The binder, a nanobody, covers a surface of loops and short stretches of helix on a bacterial MIP18 family-like domain-containing protein, where nonpolar side chains lie beside exposed backbone. Nothing here is measured in a lab: structures and outcomes alike are computed.

Target: METTTLTEAELKEEIVKAIKRVYDPEIPVDVYELGLIYDLKIFPVNNVYVSMTLTSPSCPSAGTLPGEVEQRIREVEGVNDVSLELTFDPPYTTEMMSEEARLELGFM

Starting nanobody, numbered sequentially: EVQLVESGGGLVQAGGSLRLFCAASGFTFDDDSDAWLRQAPGKRREWVATIRYDGTAYYADSVKDRFTISRDNAKNTVSLQMNSLKPEDTAIYFCARIVEYSEGGLDGIRFYWGQGTQVTVSS

At the start, the binder's CDR3 loop lays Ile98, Ile109 and Phe111 across a patch formed by target Ile27, Leu105 and Phe107, while CDR1, CDR2 and the framework touch residues nearby. Each mutant is built on and compared with the baseline, the best design so far.

Is predicted binding preserved, improved, or reduced following S33Y+E100Q?

Result: Reduced. In the baseline, Ser33 in CDR1 hydrogen-bonds to the backbone of target Gly106, and Glu100 in CDR3 to target Thr94. The mutant cannot be placed reliably. Tyrosine may be too bulky so near the backbone, but neither swap is tested alone.

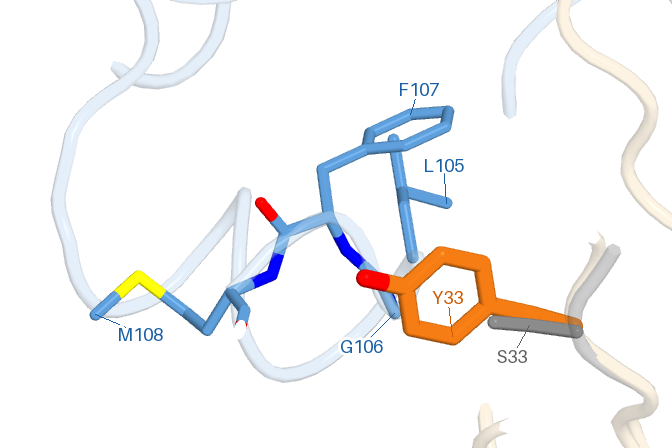
S33Y near target Gly106 and Phe107, overlaid on the baseline pose, with the old side chain gray, the new one orange and target residues blue. Only one of the repeated predictions is pictured each time, with dashes for its possible hydrogen bonds; the discussion ignores those that don't recur across predictions.

Is F111N predicted to be harmful or helpful?

Result: Harmful, apparently. The binder's Phe111 rests against target Ile27, Pro28 and Leu105. With asparagine, the binding position becomes uncertain, probably because a small polar amide cannot cover these greasy side chains as a ring does.

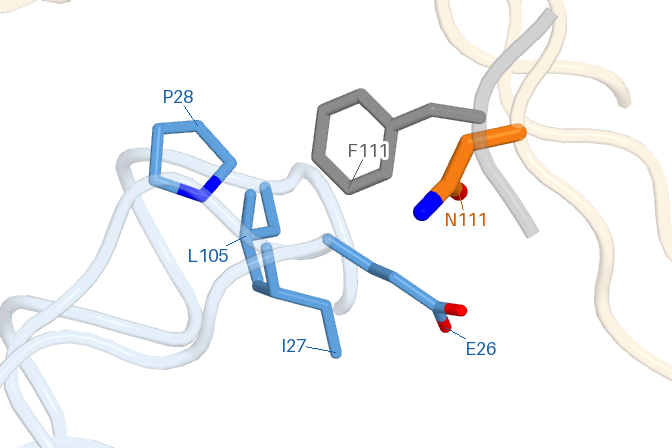
F111N beside target Ile27, Pro28 and Leu105, overlaid on the baseline pose.

Is the D107S+I109L mutant expected to bind less well than the baseline?

Result: No, about as well, and the baseline stands. In CDR3, Asp107 only grazes target Thr55 and Ser56, whereas Ser107 hydrogen-bonds to the backbone of target Tyr92. The binder's Leu109 keeps isoleucine's contacts with target Ile27, Thr94, Met97 and Phe107, consistent with their similar size and chemistry.

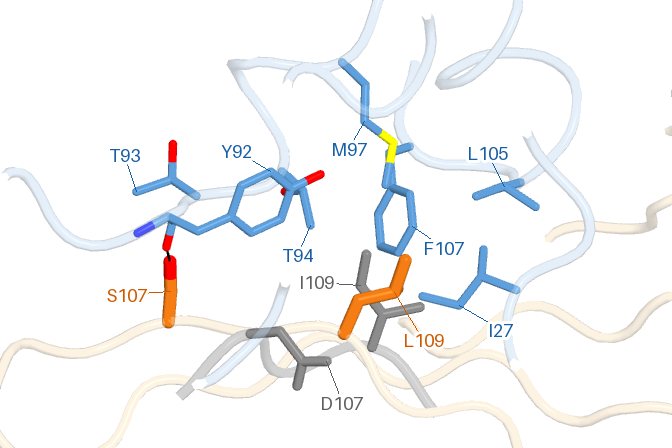
D107S+I109L among target Ile27, Tyr92, Met97 and Phe107.

How is modelled binding affected by I98L+E100I?

Result: Negatively. The binder's Ile98 sits against target Leu105 and Phe107, and its Glu100 against target Thr94 and Phe107. The mutant's contacts are uncertain. Leucine branches differently, and isoleucine's side chain cannot hydrogen-bond to Thr94, so either swap could be responsible.

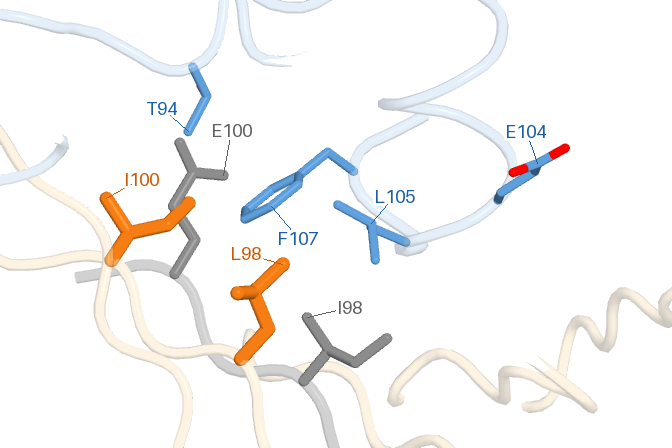
I98L+E100I beside target Thr94, Leu105 and Phe107.

Does G105L+L106R preserve, improve, or reduce predicted binding?

Result: It improves it, and this mutant becomes the baseline. In CDR3, Gly105 has no lasting contact, while its leucine replacement reaches target Pro91. Arg106 retains Leu106's contact with target Pro57, adds Pro91 and Tyr92, and hydrogen-bonds to the backbone of target Leu54 and Thr55. Arginine plausibly suits this spot because its long stem can lie against rings while its tip donates bonds to backbone carbonyls.

The binder's unchanged Asp107 also gains contact with target Thr93 and bonds to the backbone of Tyr92 and Thr94. Credit belongs to the pair of swaps together.

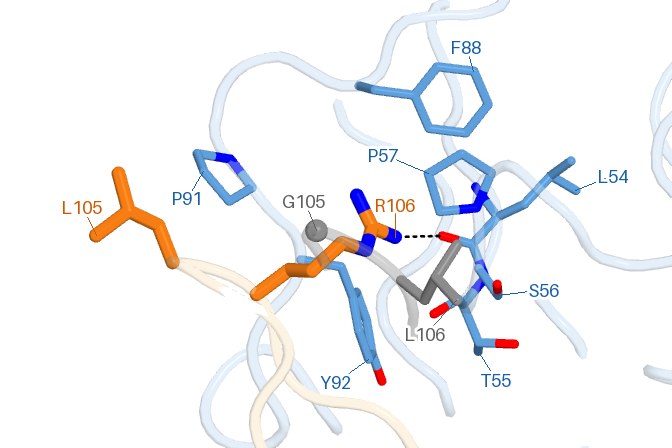
G105L+L106R near target Leu54, Thr55, Pro57 and Pro91, with the old binder overlaid on the new pose.

Is R106K+F111Y harmful or helpful in the prediction?

Result: Very harmful, apparently, leaving no dependable placement. Lysine keeps the charge of the binder's Arg106 but may not bridge target Leu54 and Thr55. Tyrosine brings a hydroxyl toward nonpolar target Ile27, Pro28 and Leu105. Both swaps look conservative, and their costs cannot be separated.

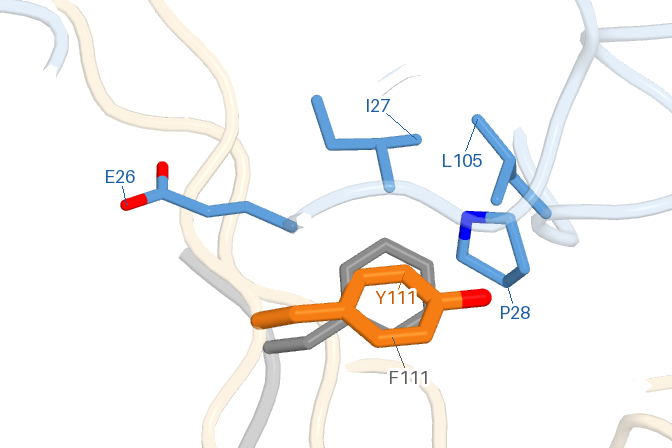
F111Y beside target Ile27, Pro28 and Leu105.

Is the R106L+D107S mutant predicted to bind less well than the baseline?

Result: Yes, less well. Leu106 holds none of arginine's target contacts. Ser107 bonds to the backbone of target Tyr92 but lacks aspartate's hold on Thr93 and Thr94. The binder's Leu105 also loses target Pro91, and its Ile109 loses Thr94, suggesting that these CDR3 residues support one another.

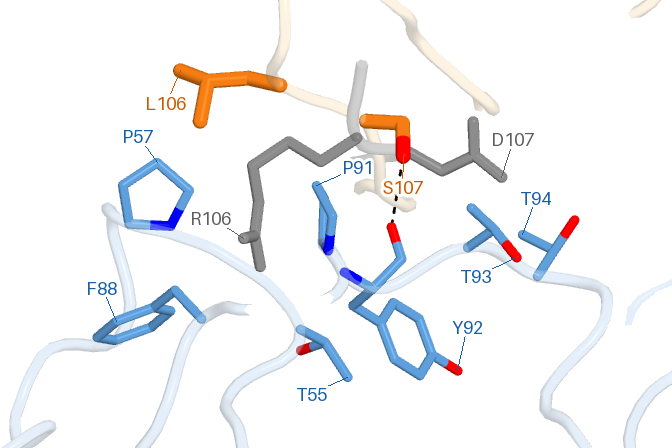
R106L+D107S near target Pro57, Pro91, Tyr92 and Thr94.

How is computed binding affected by R52W+Y58F?

Result: Negatively, by a wide margin. In CDR2, Arg52 bonds to the backbone of target Gly106 and touches Met108, while Tyr58 leans on target Leu103. The mutant has no clear docking position. Rigid tryptophan may fail to reproduce arginine's reach, though the loss of tyrosine's hydroxyl could also matter.

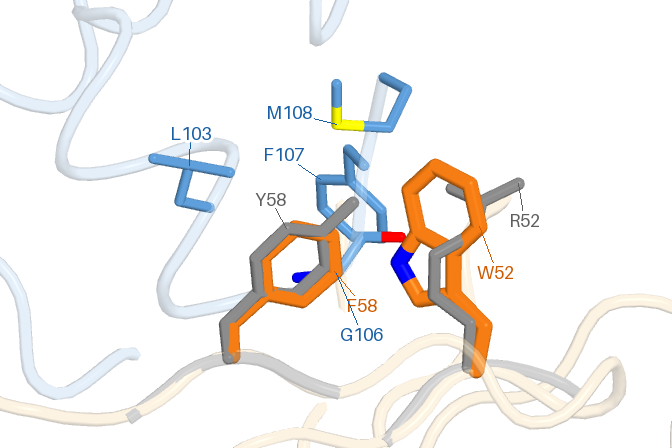
R52W+Y58F near target Leu103, Gly106 and Met108, overlaid on the baseline pose.

Is predicted binding preserved, improved, or reduced following G108Y?

Result: Improved, and the swap joins the baseline. Gly108 in CDR3 makes no consistent contact, and tyrosine merely brushes target Thr55 and Ser56. Elsewhere, the binder's Thr50 gains packing against target Glu104. These small changes do not clearly explain the gain; replacing flexible glycine may steady the loop.

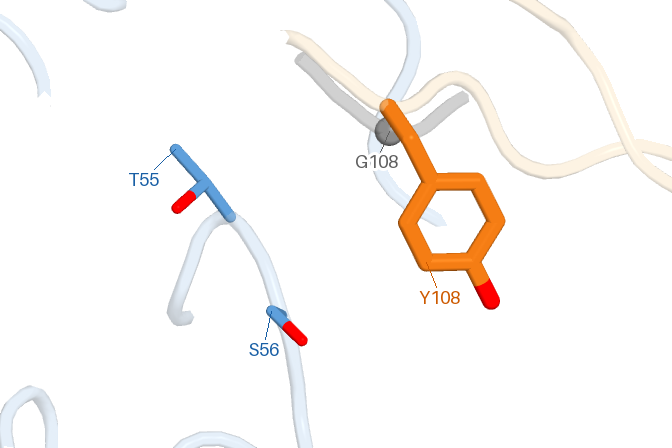
G108Y beside target Thr55 and Ser56.

Is I98V expected to harm or help?

Result: It apparently does great harm, leaving the binder's placement uncertain. Valine is just one carbon smaller than isoleucine, which suggests that the binder's Ile98 fits closely against target Leu105 and Phe107.

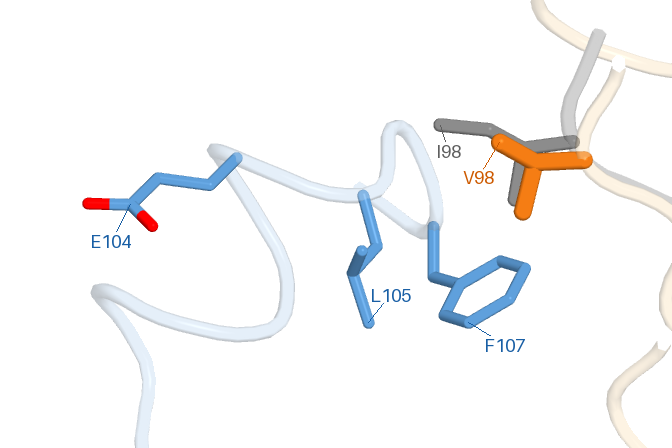
I98V beside target Glu104, Leu105 and Phe107.

Does the S33M+R106Y mutant bind less well than the baseline, as modelled?

Result: Yes, far less well, and its contacts cannot be assigned. Methionine lacks the hydroxyl that the binder's Ser33 offers target Gly106, and tyrosine may fit poorly where its Arg106 lies along target Pro57 and Pro91.

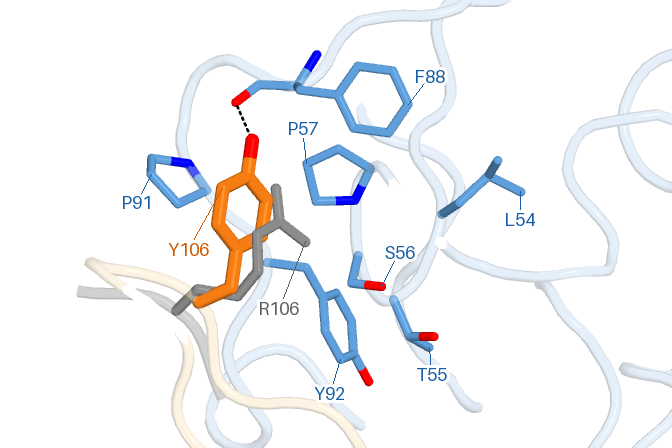
R106Y near target Pro57, Pro91 and Tyr92.

How is predicted binding affected by D107L?

Result: Very negatively, with no reliable arrangement on the target. The binder's Asp107 pairs backbone to backbone with target Tyr92, touches Thr93, and bonds to both the backbone and side chain of Thr94. Leucine's side chain cannot accept hydrogen bonds, which likely explains the loss.

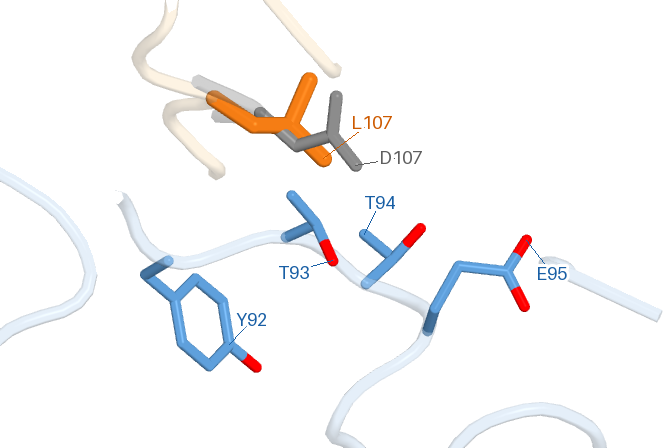
D107L beside target Tyr92, Thr93 and Thr94.

Is computed binding preserved, improved, or reduced following I98N+I109F?

Result: Greatly reduced, and the new contacts are unclear. Asparagine puts a polar group where the binder's Ile98 meets target Leu105 and Phe107. Phenylalanine may crowd the space its Ile109 fills among target Ile27, Thr94, Met97 and Phe107.

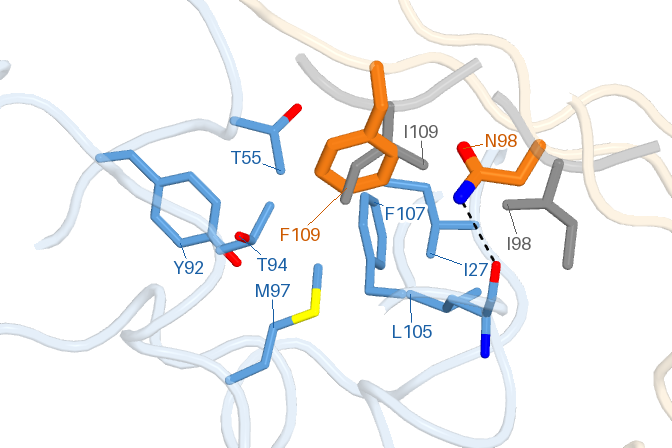
I98N+I109F among target Ile27, Met97, Leu105 and Phe107.

Is S33I+F111S harmful or helpful to modelled binding?

Result: Severely harmful, apparently, with no settled position for the binder. Isoleucine removes the hydroxyl facing target Gly106, and serine removes the ring covering target Ile27, Pro28 and Leu105. The latter echoes F111N, though both swaps may contribute.

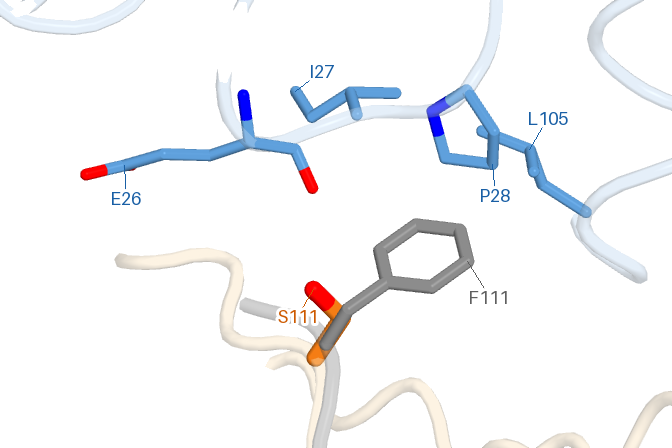
F111S beside target Ile27, Pro28 and Leu105, overlaid on the baseline pose.

Is the S33P+E100K mutant expected to bind less well than the baseline?

Result: No, it is predicted to bind better and becomes the baseline. The binder's Pro33 trades serine's hydrogen bond for packing against target Gly106, so that bond is evidently dispensable here. Its Lys100, like glutamate, bonds to target Thr94 and lies against Thr94 and Phe107, suggesting that length and a polar tip matter more than a particular charge. The contacts do not reveal which swap brings the gain.

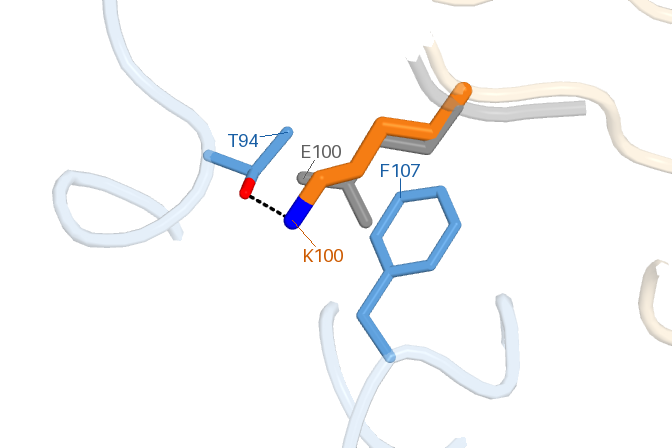
E100K beside target Thr94 and Phe107.

How is predicted binding affected by Y108N+I109M?

Result: Negatively, and strongly so, with the mutant's placement in doubt. The binder's Tyr108 only skims target Thr55 and Ser56, so its contacts explain little. Flexible methionine may fill the space by target Ile27, Met97 and Phe107 less snugly than branched isoleucine or leucine, but neither swap is isolated.

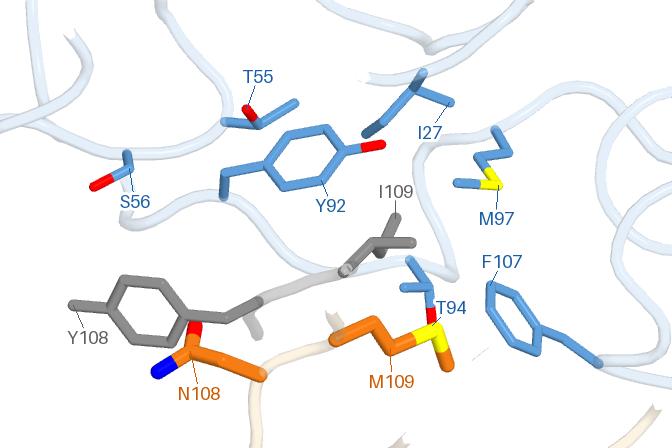
Y108N+I109M near target Ile27, Thr55, Ser56 and Met97, overlaid on the baseline pose.

The best design overall carries S33P+E100K+G105L+L106R+G108Y. It is predicted to bind far better than the start, with a confidently modelled interface.

Its sequence: EVQLVESGGGLVQAGGSLRLFCAASGFTFDDDPDAWLRQAPGKRREWVATIRYDGTAYYADSVKDRFTISRDNAKNTVSLQMNSLKPEDTAIYFCARIVKYSEGLRDYIRFYWGQGTQVTVSS

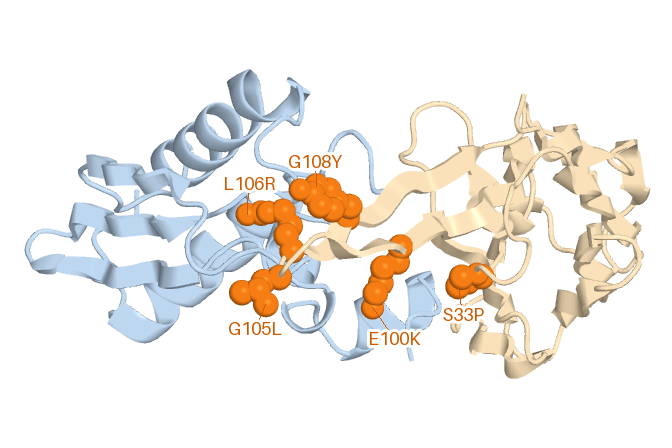
The whole final complex, with the target pale blue, the binder pale orange and side chains that differ from the start as orange spheres.

Against this target, the predictions favor a closely fitted nonpolar core: binder Ile98, Ile109 and Phe111 over target Ile27, Pro28, Met97, Leu105 and Phe107, with leucine apparently tolerated at binder position 109. Beside it, they favor Arg106 and Asp107 bonding to the target's loops, leucine at 105 on target Pro91, and tyrosine over glycine at 108. Binder position 33 appears to suit a compact residue, and position 100 a long side chain able to bond to target Thr94. Binder Arg52 and Tyr58 are best kept together, while the framework contacts remain untested.

The predictions argue against shortening the binder's Ile98, replacing its Phe111 with a small polar residue, or making its Asp107 nonpolar. Less certainly, since the evidence comes from paired swaps, they also disfavor bulk at binder positions 33 and 109 and any of the tried replacements for Arg106.